# Substitutions in a minibinder against a DUF4276 family protein

The target is a DUF4276 family protein from Caldiarchaeum subterraneum, possibly a single domain of it. The site spans an alanine-rich helix and neighboring strands, bordered by lysines and arginines.

Target sequence: MVKTIFCEDAYGKGFFRNLIKKIKKAEPHQLGISIKSTRGPFDSKAARAVAAARMRGKVIVVVDAHGKTPLEVESSVKQACGPIDGLHVVVVENAIEDWVVAGECVDPRKENALSYLRHNHRYEKYKLPSYGERIDAEKLAQKLNSFKDFLEALDDP

Starting 63-residue binder: MLSDEEKLEEIRELLRRARQNLPSEEFYAIISRVFELIDRIDGAPDFDIYVAIYDAVQAYRRQ

Here is the predicted structure of the unmutated complex.
């Protein structure tokens, strides 16, 4: 049985691999976890990929809200996927960089995370994976509901 | 050890075979092999393969 994580960012596969290694002290494949990127916003093509991945086990879809409410985004993903069991939808408050900056005591709801990282850390997208191993999972889950939801989905057998 | 391109080529051939009128056991063995190969690809196009798997399974189930 293989749990599949879908993320939107092209560099998200490396980010989630490093994050899971830090959280679980094991490689994703040793835990039966497969990580895939849609390389763009969730759409009907992504929904078909979710249905295929569901044949192997539960599925986690991590999507960026980009200013929409979590409920709007979650409803849209679930509507596109249809009534499928074993689907977790995790809505990041604005973008995946929110998880990066919240661990540095910056409130991503009050400051654009990407702009912060670019200005203060010379951030480029290709650097995203390196931040995965730097996240304090316990602290971040206390700050962001999206990350708490991700941890719950990750732990769901 | 196969390169990512060699893995993609094997996946394409497996999916071509899956379009034949196969016994259920043989069809799903092919799908399992495709999943095994895609897990070992680090490159970009693996997402499209999940879509192709979906399409193959839907076509098979309609028969």
């Amino acid at each position: 049985m293989v749990k599949t994580i879908f993320c939107e960012d092209a560099y998200g596969k490396g980010f989630f691999r490093n994050l899971i290694k830090k959280i679980k002290k094991a490689e994703p494949h040793q835990l039966g976890i497969s990580i895939k990127s849609t390389r763009g916003p969730f759409d009907s093509k992504a929904a078909r990929a979710v249905a295929a991945a569901r044949m192997r086990g539960k599925v986690i879809v991590v999507v960026d809200a980009h200013g929409k409410t979590p409920l709007e985004v979650e409803s849209s993903v679930k509507q596109a996927c249809g009534p499928i069991d074993g689907l977790h939808v995790v809505v990041v408050e604005n973008a995946i960089e929110d998880w990066v900056v919240a661990g540095e005591c910056v409130d991503p709801r009050k400051e654009n995370a990407l702009s912060y990282l670019r200005h203060n850390h010379r951030y480029e997208k290709y650097k995203l994976p390196s931040y995965g191993e730097r996240i304090d999972a316990e602290k971040l889950a206390q700050k962001l509901n999206s990350f708490k939801d991700f941890l719950e989905a990750l732990d769901d057998p | 050890m196969l390169s990512d391109e060699e893995k993609l080529e094997e996946i394409r051939e497996l999916l071509r075979r899956a379009r034949q009128n196969l016994p259920s056991e043989e069809f799903y063995a092919i799908i399992s092999r495709v999943f095994e190969l895609i897990d070992r690809i680090d490159g970009a196009p693996d997402f499209d393969i999940y879509v192709a798997i979906y399409d193959a399974v839907q076509a098979y189930r309609r028969q």

All structures and binding outcomes here were computed, not measured. Each trial modified the parent sequence, meaning the best design up to that point.

## Trial 1: Asn21 to Ser, Tyr50 to Leu, Arg61 to Lys

Binder Tyr50, in helix 3, lay against target Lys36, Ala49, Ala52 and Ala53 and hydrogen-bonded to Arg56. The other two had no steady contacts. Predicted affinity rose, making this the parent sequence. Leu50 gave up target Ala53 and Arg56 but reached Phe6, perhaps fitting this nonpolar patch better.

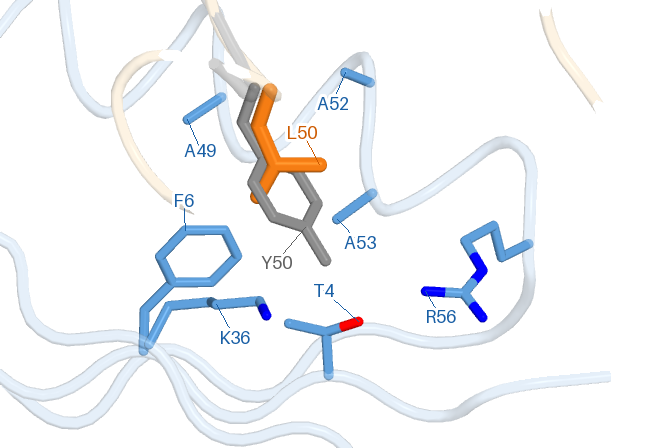
Tyr50 to Leu near target Phe6, Lys36 and Ala49, with the old side chain gray, the new orange and target residues blue. In every panel, a dashed line is a polar contact in that particular model; only those that persist from model to model count as bonds in the text.

## Trial 2: Phe35 to Glu, Asp46 to His, Asp48 to Gly, Ile53 to Arg

Phe35 and Ile53 contacted target Arg56 and Ala52, respectively, while the aspartates paired with target Lys13, Lys36 and Lys45. Predicted binding was sharply reduced. No reliable pose emerged, possibly because packing and charge pairing were disturbed together.

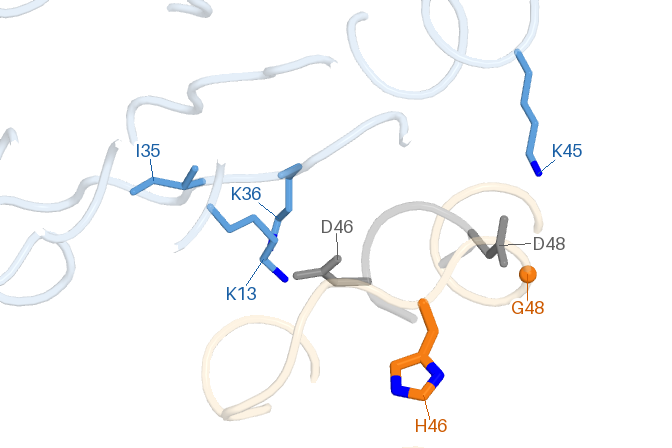
Asp46 to His and Asp48 to Gly, overlaid on the earlier pose near target Lys13, Lys36 and Lys45.

## Trial 3: Pro23 to Asp, Ile38 to Ser

Loop residue Pro23 lay off the interface, and Ile38, in helix 2, grazed target Lys36. The calculation favored the pair, and both were carried forward. Ser38 made backbone and side-chain hydrogen bonds with target Lys36, suggesting that a small polar residue suited this spot.

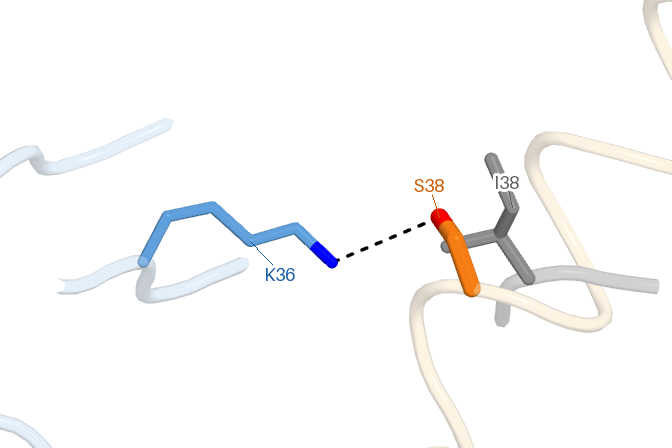
Ile38 to Ser beside target Lys36.

## Trial 4: Gly43 to Ser, Ala44 to Asp

Gly43 brushed target Lys13, and Ala44 rested on target Arg39. Predicted affinity fell. Asp44 gained a salt bridge to that arginine, but binder Asp42 lost its backbone bond to target Lys13. Replacing the flexible glycine may have strained the loop.

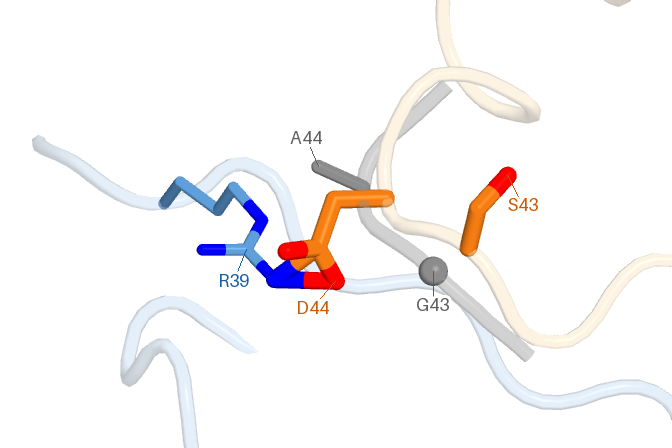
Gly43 to Ser and Ala44 to Asp near target Arg39.

## Trial 5: Ile31 to Phe, Val51 to Glu, Ile53 to Leu, Val57 to Glu

Ile31 skimmed target Met55 and Val57 packed against it. Val51 met target Lys45 and Ala49, and Ile53 met Ala52. The set was predicted to be damaging. Phe31 added packing and Glu51 paired with target Arg48, but Leu53 lost contact and binder Phe35 shifted. Charges may have been poor replacements for the valines.

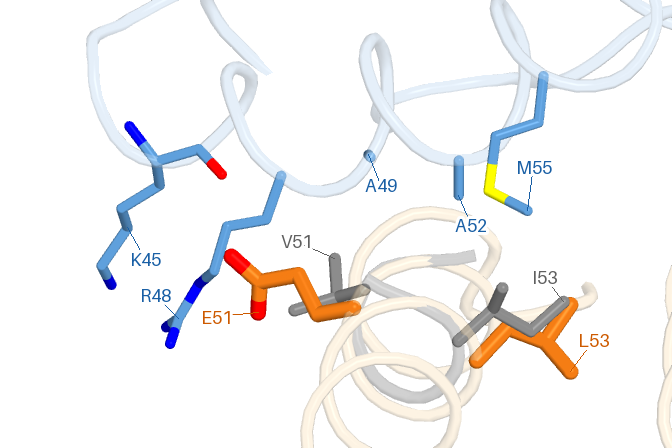
Val51 to Glu and Ile53 to Leu near target Arg48 and Ala52.

## Trial 6: Asp39 to Asn, Asp46 to Ile, Phe47 to Thr, Val51 to Asp

Asp39 bonded to target Ser34, Lys36 and Arg56, and Asp46 to Lys13. Phe47 nestled among target Phe6, Ser37, Thr38, Lys45, Ala46 and Ala49, with Val51 alongside. Predicted affinity fell steeply, and the binder could not be placed confidently. Losing the ring was one plausible cause.

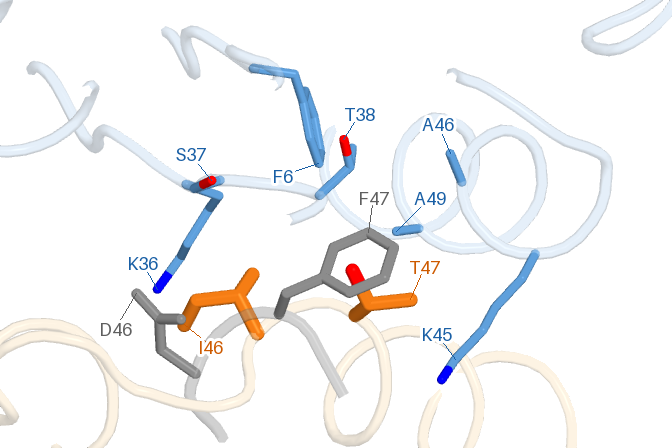
Phe47 to Thr and Asp46 to Ile, overlaid on the earlier pose near target Phe6, Lys36 and Ala49.

## Trial 7: Ile41 to Met, Asp46 to Asn, Leu50 to Met, Val57 to Thr

Ile41 grazed target Lys13, Asp46's salt-bridge partner. Leu50 touched target Phe6, Lys36 and Ala49, and Val57 touched Met55. The calculation disfavored this variant. Asn46 hydrogen-bonded to target Lys36, but Met50 traded Phe6 for Ala52 and Ala53, and Thr57 loosened from Met55. Poorer nonpolar fit may have been responsible.

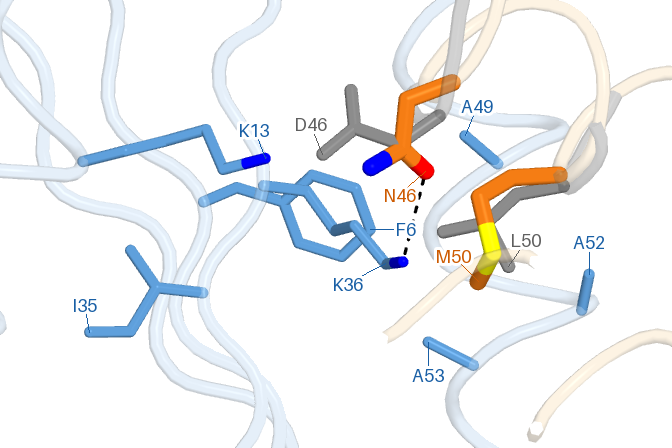
Leu50 to Met and Asp46 to Asn near target Phe6, Lys13 and Lys36.

## Trial 8: Ser38 to Asp, Ala44 to Val, Asp46 to Ser

Ser38 bonded to target Lys36, Ala44 met Arg39, and Asp46 paired with Lys13. Predicted binding was essentially unchanged, and the parent sequence stayed. Ser46 had no steady contact and Val44 scarcely reached target Arg39, but Asp38's new salt bridge to target Lys36 may have compensated.

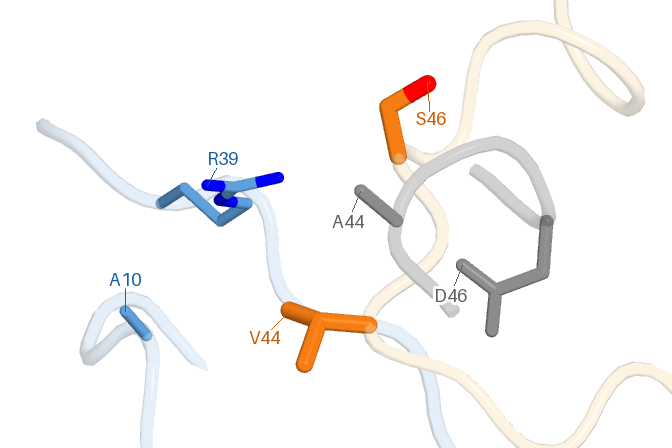
Asp46 to Ser and Ala44 to Val near target Ala10 and Arg39, with the old binder overlaid on the new pose.

## Trial 9: Val51 to Leu, Asp55 to Asn

Val51 sat against target Lys45 and Ala49, and Asp55 paired with target Arg48. Predicted binding was reduced. Leu51 additionally reached that arginine, but binder residues 48 and 55 both lost salt bridges. The larger side chain may have unsettled neighboring contacts.

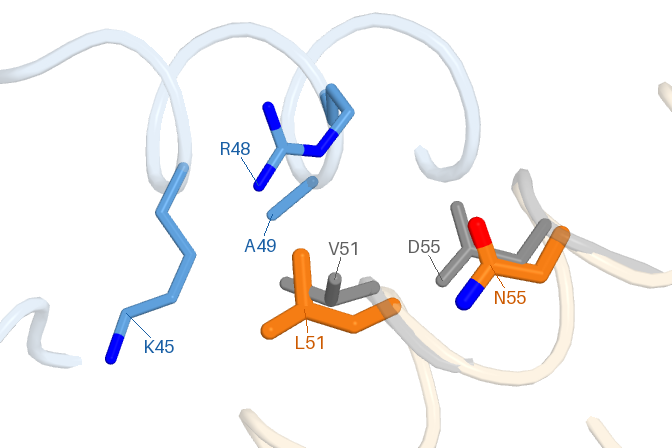
Val51 to Leu and Asp55 to Asn near target Lys45, Arg48 and Ala49.

## Trial 10: Asp42 to Asn, Val51 to Ala, Tyr54 to Phe, Val57 to Ile

Asp42 made a backbone bond to target Lys13. Val51, Tyr54 and Val57 lined the target helix, with Tyr54 on Arg48 and Ala51. The calculation strongly disfavored the combination. Asn42 lost the bond and binder Ala51 lost target Ala49, while Phe54 and Ile57 kept their partners. These modest changes did not explain so large a drop.

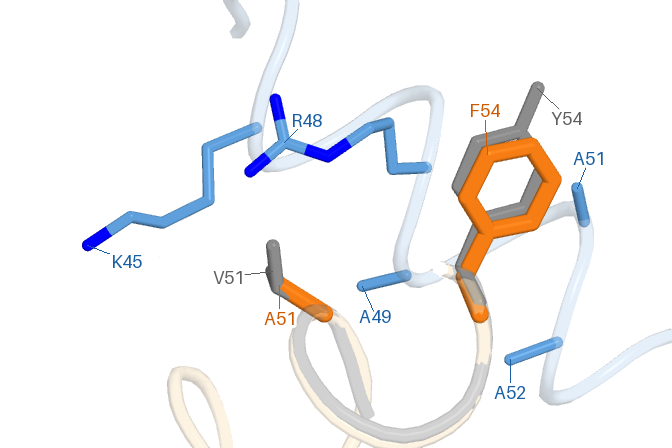
Tyr54 to Phe and Val51 to Ala near target Lys45, Arg48 and Ala49.

## Trial 11: Ile53 to Pro, Asp55 to Asn

Ile53 contacted target Ala52, and Asp55 paired with target Arg48. Predicted affinity plunged, with no dependable pose. Proline cannot donate a backbone hydrogen bond and probably disrupted helix 3.

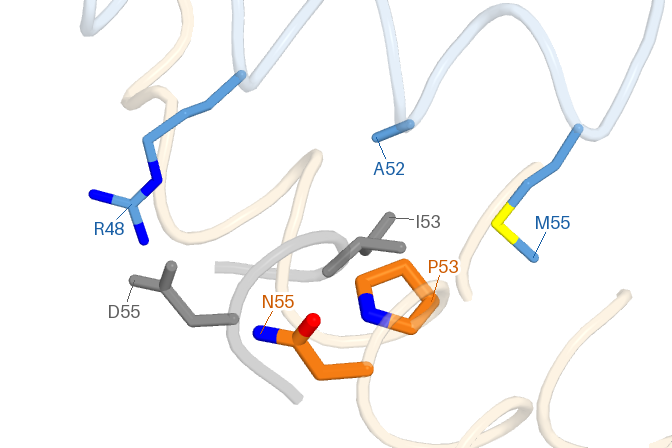
Ile53 to Pro and Asp55 to Asn near target Arg48, Ala52 and Met55.

## Trial 12: Leu50 to Ile, Tyr54 to Met

Leu50 reached target Phe6, Lys36 and Ala49, while Tyr54 covered target Arg48 and Ala51. These substitutions were predicted to be very damaging. Ile50 lost target Phe6, and although Met54 added target Ala52, binder Phe35 and Ile53 shed contacts. Shape apparently mattered beyond hydrophobicity.

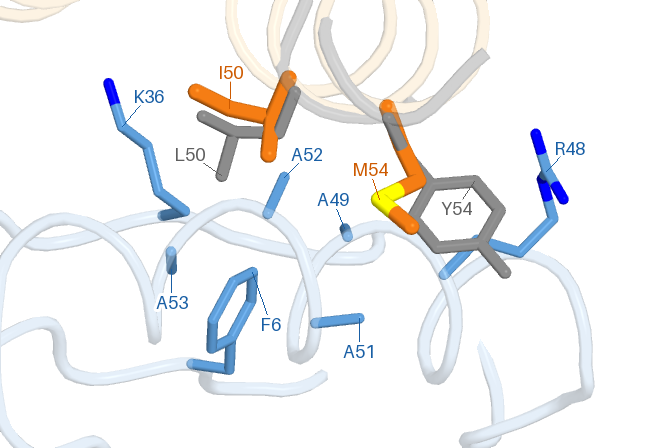
Leu50 to Ile and Tyr54 to Met near target Phe6, Arg48 and Ala51.

## Trial 13: Phe35 to Glu, Tyr54 to Asn

Phe35 spanned target Ala52, Met55 and Arg56, and Tyr54 lay over target Arg48 and Ala51. Predicted binding was greatly reduced. Of those partners, only the arginines remained. Glu35's new salt bridge to target Arg56 seemingly could not replace the packing of two rings.

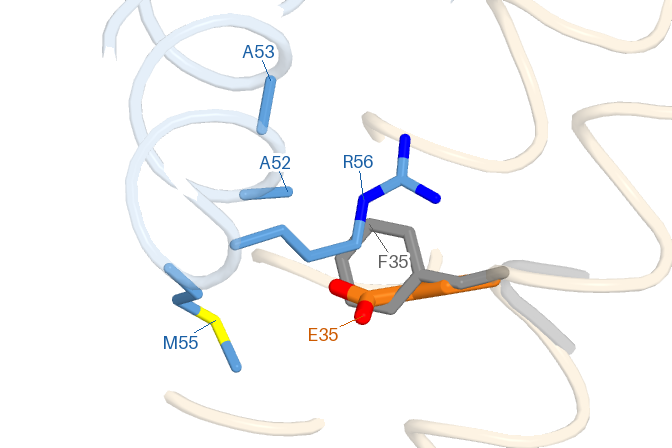
Phe35 to Glu near target Ala52, Met55 and Arg56.

## Trial 14: Tyr28 to Arg, Asp42 to Pro, Ile53 to Phe, Tyr54 to Trp

In order, these residues contacted target Met55, Lys13, Ala52, and Arg48 with Ala51. The calculation heavily disfavored the set and found no convincing pose. Bulkier rings may have crowded the target helix, though the arginine or proline could also have contributed.

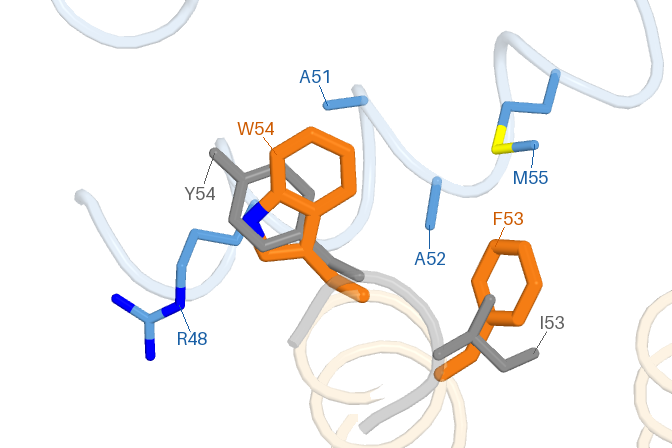
Tyr54 to Trp and Ile53 to Phe near target Arg48, Ala51 and Ala52.

## Trial 15: Ile41 to Gln, Phe47 to Gln, Val57 to Phe

Ile41 brushed target Lys13, Phe47 filled the pocket beside target Phe6, and Val57 met target Met55. Predicted affinity dropped sharply. Phe57 kept its partner, but Gln47 retained only target Thr38 and Lys45, suggesting that the pocket needed a nonpolar ring.

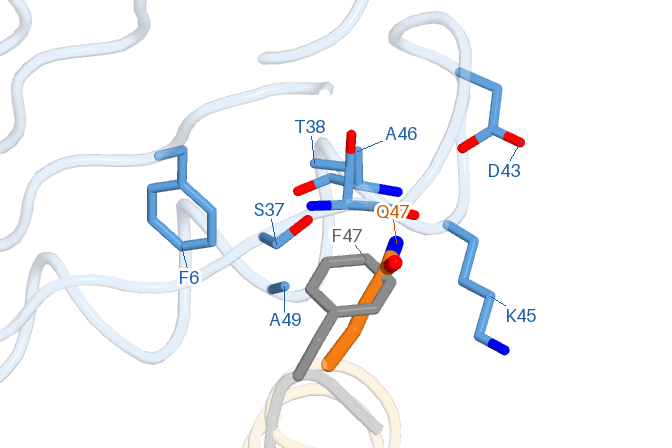
Phe47 to Gln near target Phe6, Thr38 and Lys45.

## Trial 16: Glu10 to Leu, Arg12 to Glu, Glu25 to Arg, Pro45 to Ala

None of these residues, spread across all three binder helices, steadily touched the target. The set was predicted to be advantageous and became the parent sequence. The replacements made no steady contacts either, but binder Gly43 gained a backbone bond to target Lys13 while Asp55 lost its salt bridge. The benefit was presumably indirect, perhaps from removing proline at the start of helix 3.

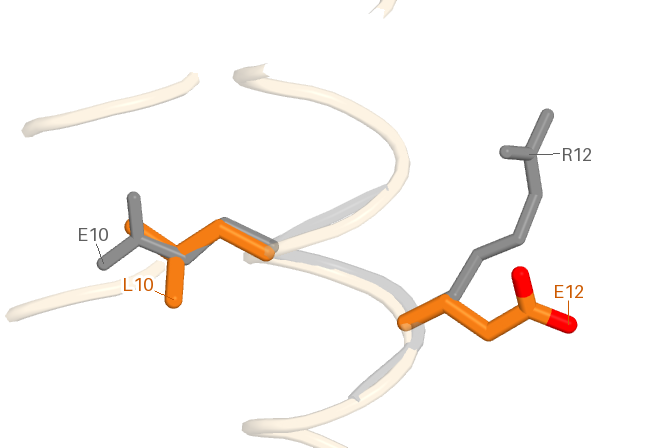
Glu10 to Leu and Arg12 to Glu, with no target residue near enough to draw.

## Trial 17: Phe35 to Trp, Asp42 to Gln, Asp48 to Leu, Leu50 to Phe

Phe35 and Leu50 packed along the target helix, while Asp42 and Asp48 bonded to target Lys13 and Lys45, respectively. Predicted binding was much reduced. Both bonds vanished, Trp35 lost target Ala52, and Phe50 lost target Phe6. The larger rings may have fitted poorly.

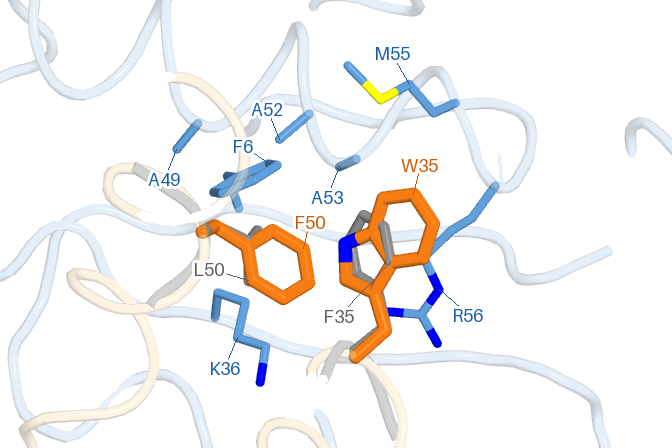
Leu50 to Phe and Phe35 to Trp near target Phe6, Ala52 and Arg56.

## What the target wants from a binder

The best design combined trials 1, 3 and 16. It had a confidently modeled interface and was predicted to bind far better than the start.

Final sequence: MLSDEEKLELIEELLRRARQSLDSREFYAIISRVFELSDRIDGAADFDILVAIYDAVQAYKRQ

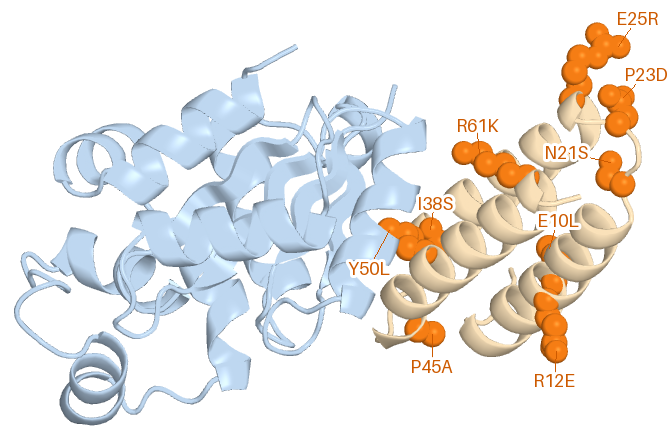
The final complex, with the target pale blue, the binder pale orange and side chains changed from the start as orange spheres.

Substitutions always came in groups, so individual preferences are inferences. The predictions favor a closely fitted nonpolar center: binder Phe47 and Leu50 against target Phe6 and Ala49, Phe35 across Ala52, Met55 and Arg56, and Tyr54 over Arg48 and Ala51. Binder Tyr28, Val51, Ile53 and Val57 complete that surface.

Around it, they favor polar partners for the target's basic residues: Ser38 and Asp39 at Lys36, Asp48 at Lys45, and the Asp42–Gly43 backbone at Lys13. Binder Asp46 and Asp55 appeared less critical.

The predictions argue against swapping central rings for polar residues, enlarging closely packed side chains, putting proline within helix 3, or sacrificing packing to gain a salt bridge.